Engineer: The target is the DNA-directed RNA polymerase sigma-70 factor from Streptosporangiaceae: MTISREVIEVDDATLIERSLNEPEIFAVLFDRHAPLLHRYVTRRLGPSEAEDVVADTFLAAFQRRGDYDRGRSDARPWLYGIASNLIGKRRRTETNLYRAYIRSGVHPAEIPGRQLEDGVNTLAVNRPLARALLGLARADRDVLLLVAWAELSYQEVADALAIPPGTVASRLNRARLQIRQALSQEERGE

The starting nanobody, numbered sequentially along its chain, is: QVQLVESGGGLVQAGGSLRLSCAASGSISIILLMGWYRQAPGKERELVAAIRWRGDSRYYADSVKGRFTISRDNAKNTVYLQMNSLKPEDTAVYYCAAFALGRRGIYWGQGTQVTVSS

In silico complex, binder last:
Amino acid sequence: MTISREVIEVDDATLIERSLNEPEIFAVLFDRHAPLLHRYVTRRLGPSEAEDVVADTFLAAFQRRGDYDRGRSDARPWLYGIASNLIGKRRRTETNLYRAYIRSGVHPAEIPGRQLEDGVNTLAVNRPLARALLGLARADRDVLLLVAWAELSYQEVADALAIPPGTVASRLNRARLQIRQALSQEERGE
Amino acid sequence: QVQLVESGGGLVQAGGSLRLSCAASGSISIILLMGWYRQAPGKERELVAAIRWRGDSRYYADSVKGRFTISRDNAKNTVYLQMNSLKPEDTAVYYCAAFALGRRGIYWGQGTQVTVSS
């Protein structure tokens, strides 16, 4: 491998620009982002679909790399935007994942055993939360989970979904209110 | 830890065909994509074709569309590049690559020479 330390330390925009003439440089972008993207998609769709969505995300990114906005030093909004679209095409898989969790109490996307130590950066899913997430409109769920599980800022979510930052704020507020109300109802009905 | 072994390169007349093979071994469950790169002397390395490790999504460079076909045999953990209607400008070292989840993002084979004579 001829990829140097200097290439590993440049921003995403520079990597993508250089990949136009040196396609092997795109591998650095993949190495940088694929593990965290895979974790996010695994939480959204489960392990059986996650590898496919990550692979399709990077194939699409490679094909579209000539259109990348060179003013954006961080490619996460771009990559998570592509992934969000692919997740949206798999609504039945997402629904089935949460229905299975509600029935069994075991989230298939969790690593077997006690992976709660890894959960400092994750929103743990339990039965009441799974029901509440299924009750959200997809647009609101996308915003909520990009913030909570992908740890994107509001502006980064706006960029990823191609919506105004104010729309991100309103969708997030609506999602949080709806989740809070659903969890309060579950506590009373238990 | 993924190991890739290419085979099938050689010398062929223009208009001829070759089939390259890339056998993957080791931690193959972490592979997301397999691809073929090529590098001619004095030229930049280019991605020629890629295939999802599971599923049907494929990519081809414009220079090879309609002439090259990437395929996979999951029982043998092997990816193939069928190269038809070969031209002298296809002369290059061809490298198998695996894009994988793990400590390294990409694994490379050793390369195999393809030479197309006029």
């Amino acid at each position: 491998m001829t990829i140097s330390r200097e290439v590993i330390e440049v921003d995403d925009a520079t990597l993508i620009e250089r990949s136009l003439n040196e396609p092997e440089i795109f591998a650095v972008l993949f190495d940088r982002h694929a593990p965290l993207l895979h974790r996010y998609v695994t939480r959204r769709l489960g392990p059986s679909e996650a590898e496919d969505v990550v692979a399709d995300t990077f194939l699409a990114a490679f094909q579209r790399r000539g259109d990348y906005d060179r003013g954006r030093s961080d490619a996460r909004p771009w990559l998570y935007g592509i992934a969000s679209n692919l997740i949206g095409k798999r609504r039945r898989t997402e629904t089935n994942l949460y229905r299975a969790y509600i029935r069994s109490g075991v989230h298939p996307a969790e690593i077997p055993g006690r992976q709660l130590e890894d959960g400092v950066n994750t929103l743990a899913v339990n039965r009441p939360l799974a029901r509440a997430l299924l009750g959200l409109a997809r647009a609101d769920r996308d915003v909520l989970l990009l913030v909570a599980w992908a740890e994107l800022s509001y502006q980064e979510v706006a960029d990823a979904l191609a919506i105004p930052p104010g729309t991100v704020a309103s969708r997030l507020n609506r999602a949080r209110l709806q989740i809070r109300q659903a969890l309060s109802q579950e506590e009373r009905g238990e | 830890q993924v190991q890739l072994v290419e085979s099938g390169g050689g010398l062929v007349q223009a208009g001829g065909s070759l089939r390259l093979s890339c056998a993957a071994s080791g931690s193959i469950s972490i592979i997301l994509l397999m691809g073929w790169y090529r590098q001619a002397p004095g030229k930049e390395r280019e991605l020629v074709a890629a295939i999802r490790w599971r599923g049907d999504s494929r990519y081809y460079a414009d220079s090879v569309k309609g002439r090259f076909t990437i395929s996979r045999d999951n029982a043998k953990n092997t990816v193939y590049l069928q190269m038809n209607s070969l031209k002298p400008e296809d002369t290059a070292v061809y490298y198998c690559a695996a894009f994988a989840l793990g400590r390294r993002g990409i694994y490379w084979g050793q390369g195999t020479q393809v030479t197309v004579s006029s």

Nothing here is measured; all structures and effects on binding are model predictions.

What's the likely effect of R54F in the first trial?

Analyst: Likely a loss in binding. In the binder's CDR2, R54 forms a salt bridge with target E51 and a hydrogen bond to the backbone of target S48. Phenylalanine can do neither, and the model finds no reliable pose. A nonpolar ring probably suits this acidic patch poorly.

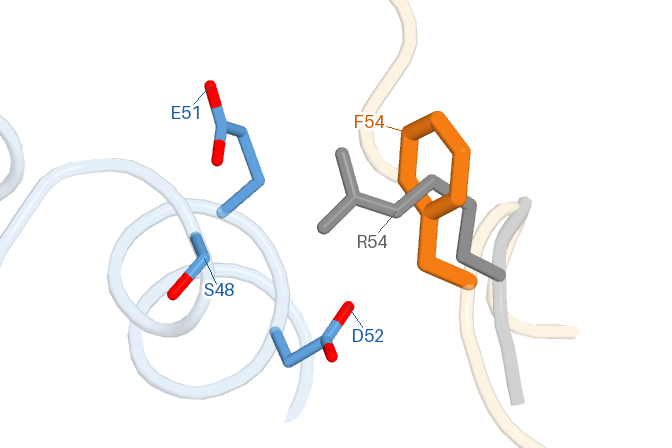
R54F, laid onto the earlier pose, near target S48, E51 and D52, with the old side chain gray, the new one orange and target residues blue. Each close-up shows one of several predicted models, with close polar atoms joined by dashes; the discussion ignores those that don't recur across predictions.

Engineer: Is binding lower or higher after I106T?

Analyst: Higher, the model predicts, so this becomes the parent sequence. The CDR3 residue rests against target A27 before and after, while hydrogen bonds from binder R54 to target S48 and binder G105 to target D31 disappear. Those contacts don't explain the gain, though a hydroxyl may suit the acidic surroundings.

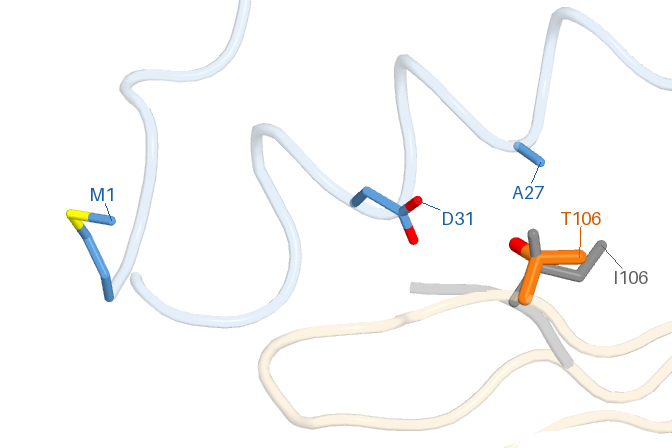
I106T with target M1, A27 and D31.

Engineer: In the model, does L32M+G105Y tighten or loosen the complex?

Analyst: It loosens the modelled complex greatly, leaving no dependable pose. L32 in CDR1 nestles against target F30, E51 and V54, while G105 in CDR3 only grazes target F30 and D31. Methionine is longer and floppier than leucine, and tyrosine adds bulk where there was none. Either could be responsible.

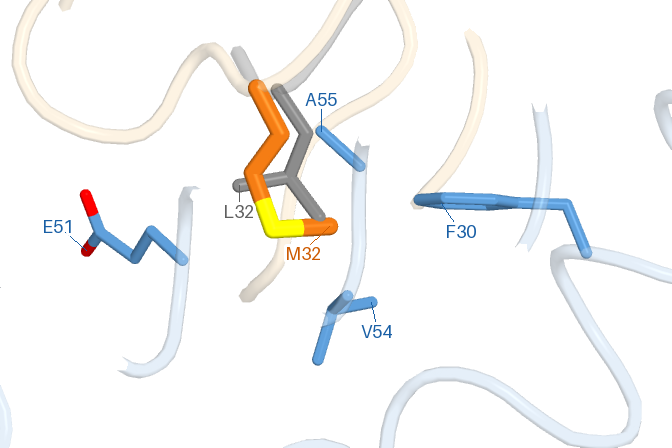
L32M with target F30, E51, V54 and A55.

Engineer: If S57K were the only difference from the parent sequence, would binding remain the same?

Analyst: No, it is predicted to decrease. S57 in CDR2 hydrogen-bonds to target D56. Lysine might seem a natural partner for that aspartate, but it lies against target L59 instead. The spot seems to suit a short hydrogen-bond donor.

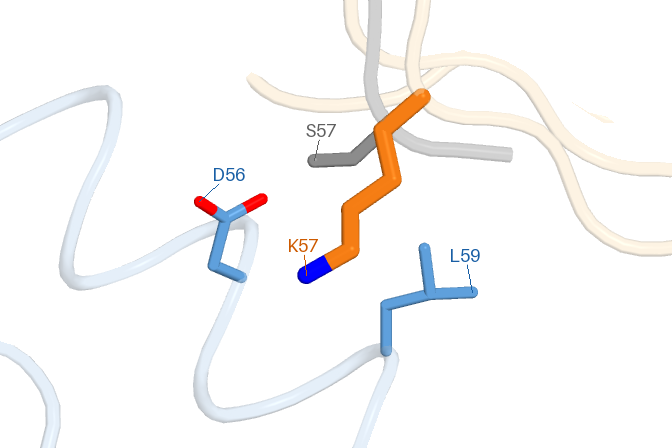
S57K with target D56 and L59.

Engineer: How would you describe the impact of L32Y on binding?

Analyst: Strongly negative, most likely. Leucine's fit against target F30, E51 and V54 gives way to a complex the model cannot place with confidence. I infer that this largely hydrophobic site is too snug for a bulky ring with a polar tip.

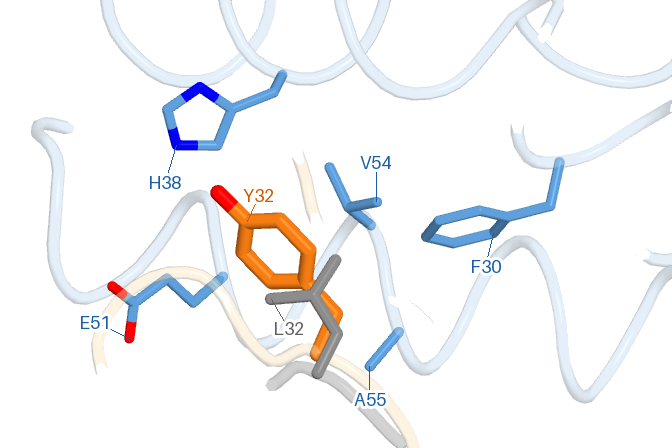
L32Y with target F30, H38, E51, V54 and A55.

Engineer: Does L33V+R52Y do anything to binding at all?

Analyst: Yes, it sharply weakens predicted binding, and no convincing pose emerges. L33 in CDR1 covers target A55 and L59. R52 in CDR2 runs along target D52, A55 and D56, forming a salt bridge with that aspartate at 56. Valine shortens a hydrophobic contact and tyrosine removes a charge, but their effects can't be separated.

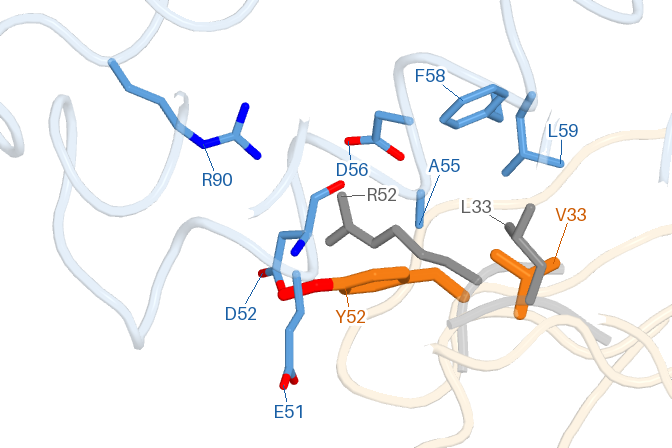
R52Y and L33V with target D52, A55, D56, L59 and R90.

Engineer: What's the likely effect of L33I+R58T?

Analyst: Likely a gain, and both edits enter the parent sequence. I33 keeps leucine's contacts with target A55 and L59. In CDR2, R58 only brushed target L59, and T58 has no lasting contact. Binder R54 also recovers its hydrogen bond to target S48. Isoleucine offers the same volume in a different shape, which may fit better, but neither edit can take the credit alone.

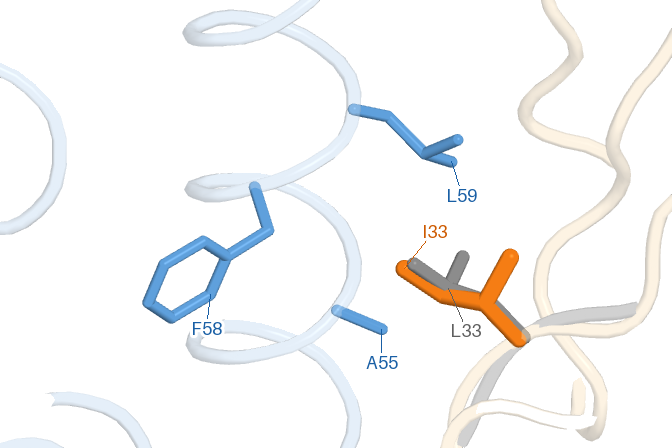
L33I with target A55, F58 and L59.

Engineer: Is binding lower or higher after R52N?

Analyst: Much lower, by prediction. Asparagine hydrogen-bonds to target D56, but gives up arginine's salt bridge there and its contact along target D52 and A55. Binder R54 loses its salt bridge to target E51 too. Arginine's reach and charge apparently outweigh the cost of sitting near the positive target R90.

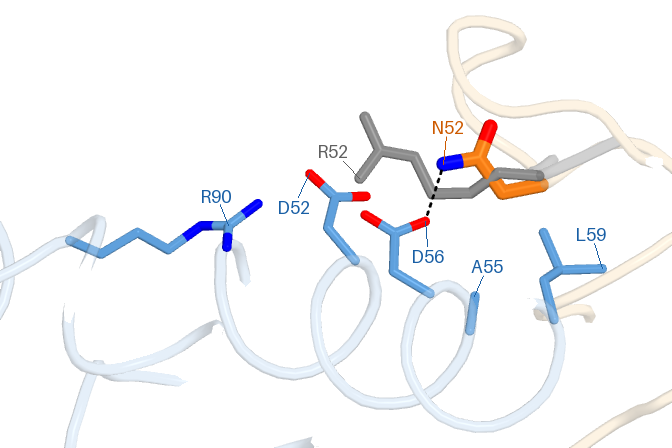
R52N with target D52, A55, D56, L59 and R90.

Engineer: Does D56G, in the binder's CDR2, tighten or loosen the complex?

Analyst: It tightens the modelled complex and joins the parent sequence. Neither aspartate nor glycine touches the target consistently, but binder R52 regains a salt bridge with target D52. The benefit is probably indirect: glycine may let the loop settle differently, and it removes a negative charge from a loop facing acidic residues.

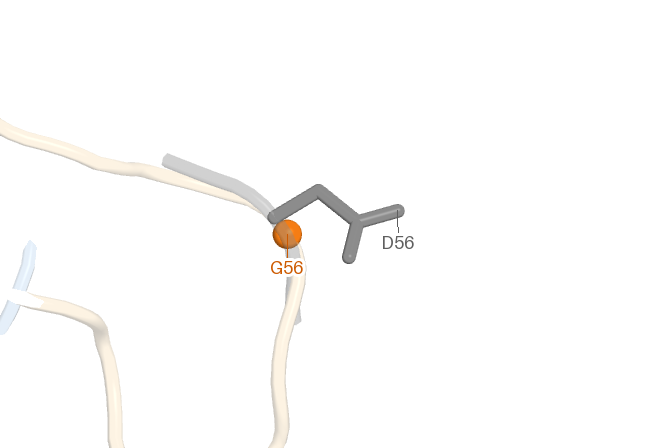
D56G in the binder, with no target residue close enough to be drawn.

Engineer: If Y59E were the only difference from the parent sequence, would binding remain the same?

Analyst: No, the model expects a steep decrease. Y59 in CDR2 lies against target F62 and Q63, whereas glutamate meets only target L59. Framework Y37 also loses touch with target E24, although framework E44 picks up target N21. Replacing an aromatic face with a charge beside hydrophobic residues is probably costly.

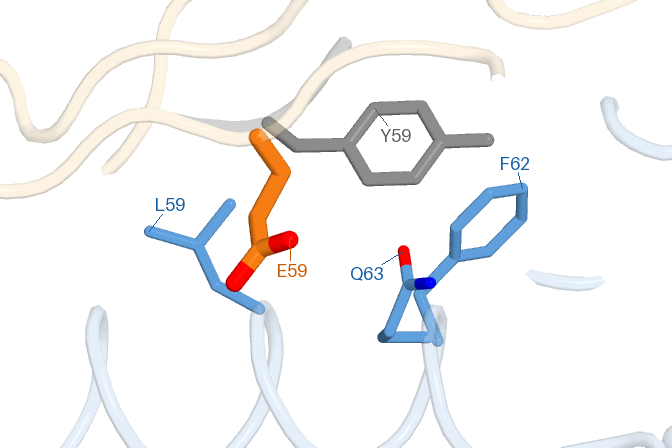
Y59E with target L59, F62 and Q63.

Engineer: How would you describe the impact of F99G?

Analyst: Negative, most likely. F99 in CDR3 presses against target A27 and F30, and glycine retains only a faint contact with F30. Without the ring, that hydrophobic surface is presumably less well buried, and the loop may be less steady.

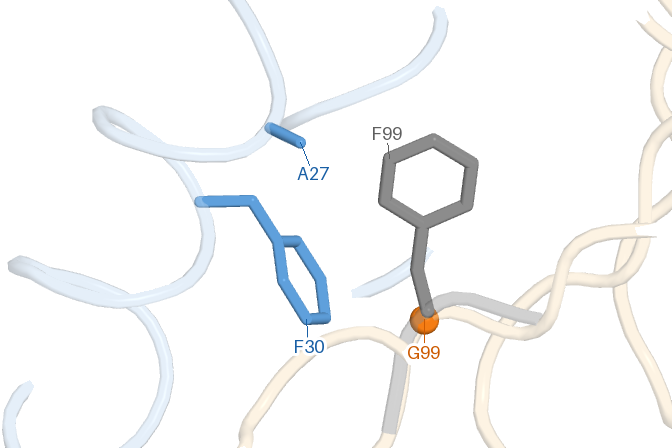
F99G with target A27 and F30.

Engineer: Does R54I+S57L do anything to binding?

Analyst: Yes, it greatly weakens predicted binding. In the parent sequence, R54 forms salt bridges with target E51 and D52 and a hydrogen bond to target S48, while S57 bonds to target D56. The variant has no trustworthy pose. Both edits put hydrocarbon against carboxylates, a plausible cause, though their shares are unknown.

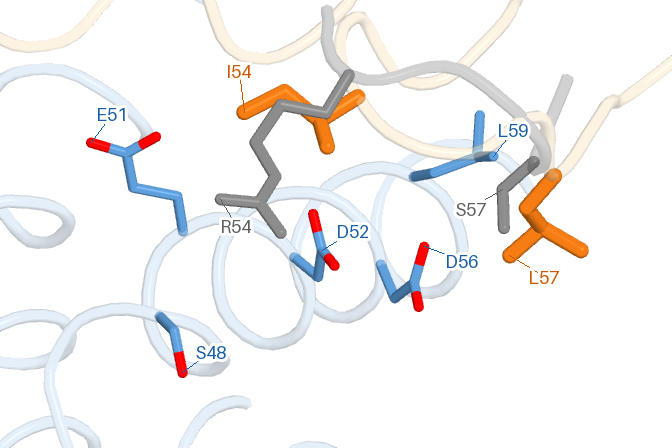
R54I and S57L with target S48, E51, D52, D56 and L59.

Engineer: What's the likely effect of I33M?

Analyst: Likely a large loss. Methionine keeps isoleucine's contacts with target A55 and L59 and extends to target F30, so lost contact isn't the explanation. Perhaps the longer, more flexible chain crowds a site that a compact, branched residue already fills.

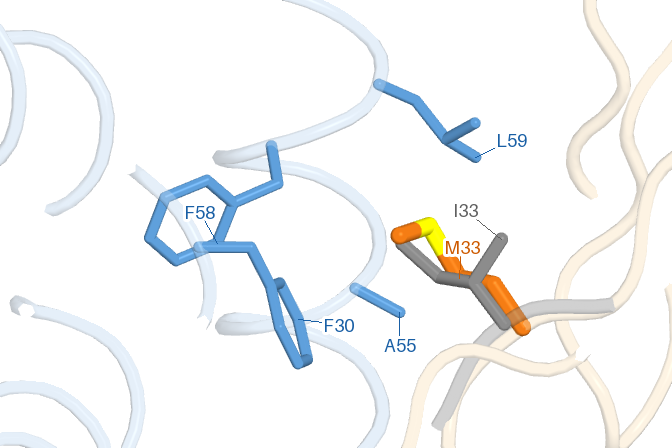
I33M with target F30, A55, F58 and L59.

Engineer: Is binding lower or higher after R54S+T106S?

Analyst: Neither; the prediction is essentially the same, and the parent sequence stays. S54 trades arginine's salt bridges and its bond to target S48 for a hydrogen bond to target D52. T106, which by now touches target A27 and hydrogen-bonds to target D31, becomes a serine that only skims them. The edits could offset each other, but position 54 may need polarity more than charge.

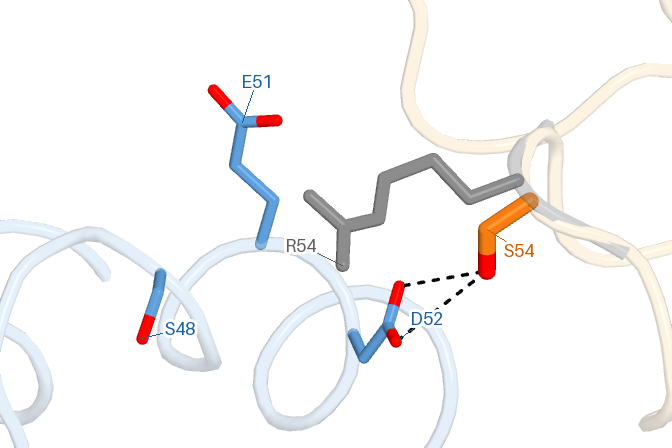
R54S with target S48, E51 and D52.

Engineer: Does S29V+L101R tighten or loosen the complex?

Analyst: It loosens the modelled complex considerably. Position 29 in CDR1 hardly reaches target E51 as either residue. L101 in CDR3 sits against target A34 and H38; arginine keeps H38, loses A34 and forms a salt bridge with E51, while binder R54 loses its own. A hydrophobic contact may have been spent merely to relocate a salt bridge, though S29V could contribute.

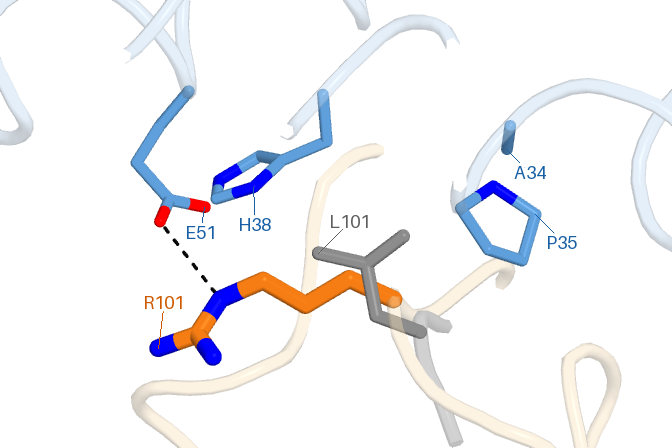
L101R with target A34, P35, H38 and E51.

Engineer: If Y59N were the only difference from the parent sequence, would binding remain the same?

Analyst: No, it is expected to decrease. Asparagine touches target L59 and hydrogen-bonds to its backbone, but abandons tyrosine's contacts with target F62 and Q63. The loss is milder than with glutamate, which suggests that removing the ring hurts and adding a negative charge hurts further.

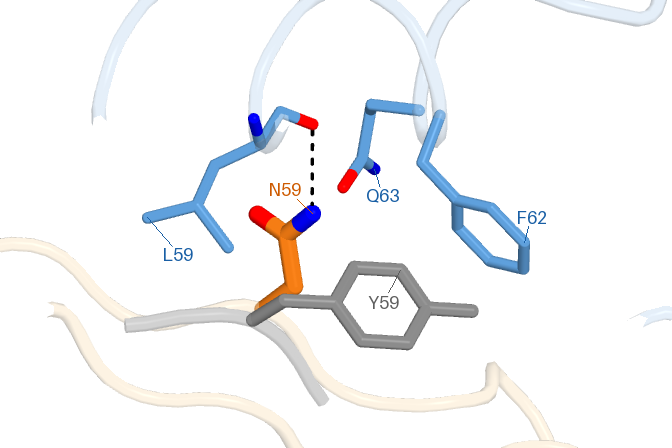
Y59N with target L59, F62 and Q63.

Engineer: How would you describe the impact of I33F+T106I?

Analyst: Very negative, most likely. F33 adds target F30 and F58 to A55 and L59. I106 keeps target A27 but loses threonine's hydrogen bond to target D31, which binder G105 takes up. Framework Y37 and R45 both let go of target E24. An oversized residue at 33 may shift the binder, but T106I also reverses an earlier gain, so both are suspects.

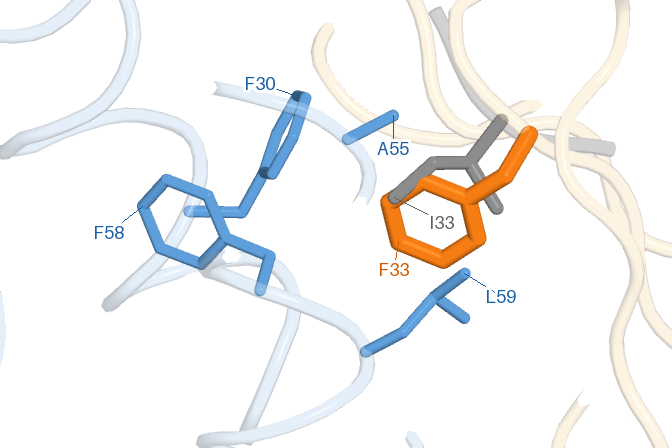
I33F with target F30, A55, F58 and L59.

Engineer: Does S57Y+L101I do anything to binding?

Analyst: Yes, the model says it weakens it substantially. Y57 exchanges the hydrogen bond to target D56 for contact with target L59, as lysine did, and binder R54 loses its bond to target S48. I101 preserves leucine's contacts with target A34 and H38. That points toward position 57, although isoleucine's different shape could matter too.

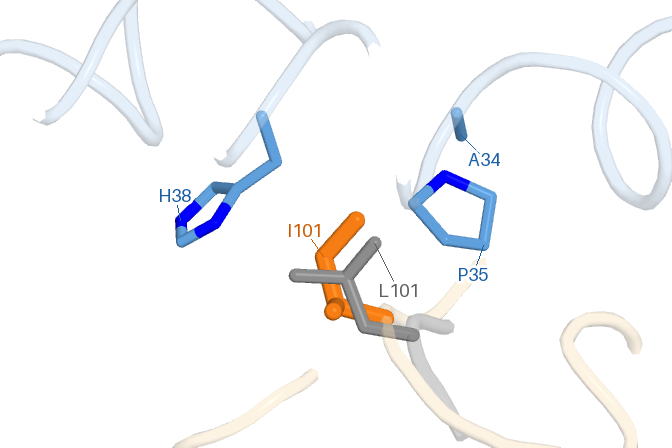
L101I with target A34, P35 and H38.

Engineer: Which design comes out best overall?

Analyst: The one carrying L33I+D56G+R58T+I106T. It is predicted to bind far better than the starting design, with a confidently modelled interface: QVQLVESGGGLVQAGGSLRLSCAASGSISIILIMGWYRQAPGKERELVAAIRWRGGSTYYADSVKGRFTISRDNAKNTVYLQMNSLKPEDTAVYYCAAFALGRRGTYWGQGTQVTVSS

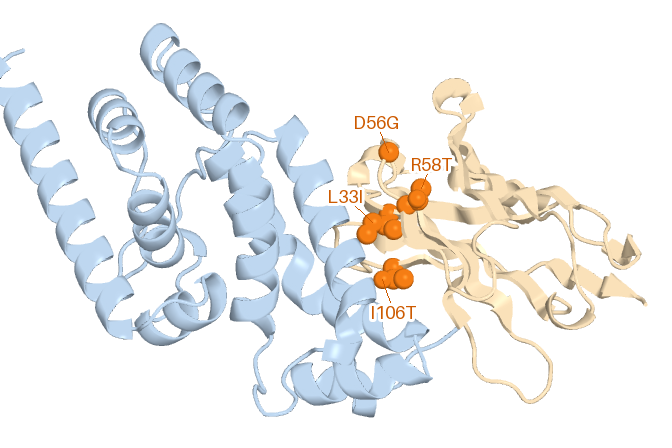
The whole final complex, with the target pale blue, the binder pale orange and side chains that differ from the start as orange spheres.

Engineer: What does this target want from a binder?

Analyst: The predictions favor well-fitted hydrophobic side chains on its helices. That means leucine at binder 32 against target F30 and V54, isoleucine or leucine at 33 against A55 and L59, and aromatics at 59, against F62 and Q63, and at 99, against A27 and F30. L101 covers target A34 and H38, though it is only ever changed alongside another residue. Framework Y37, R45, L47 and W108 also make contact, but are untested.

Along the acidic stretch of target E51, D52 and D56, the model favors arginine at binder 52, a polar residue at 54 and a small serine at 57. It also prefers threonine to isoleucine at 106, near target D31, and glycine to aspartate at binder 56.

The predictions argue against bulkier or longer residues at binder 32, 33 and 57, nonpolar ones at 54, and stripping away the rings at 59 and 99 or the arginine at 52. Extra contacts alone are a poor guide, since several variants gain them and still lose predicted binding.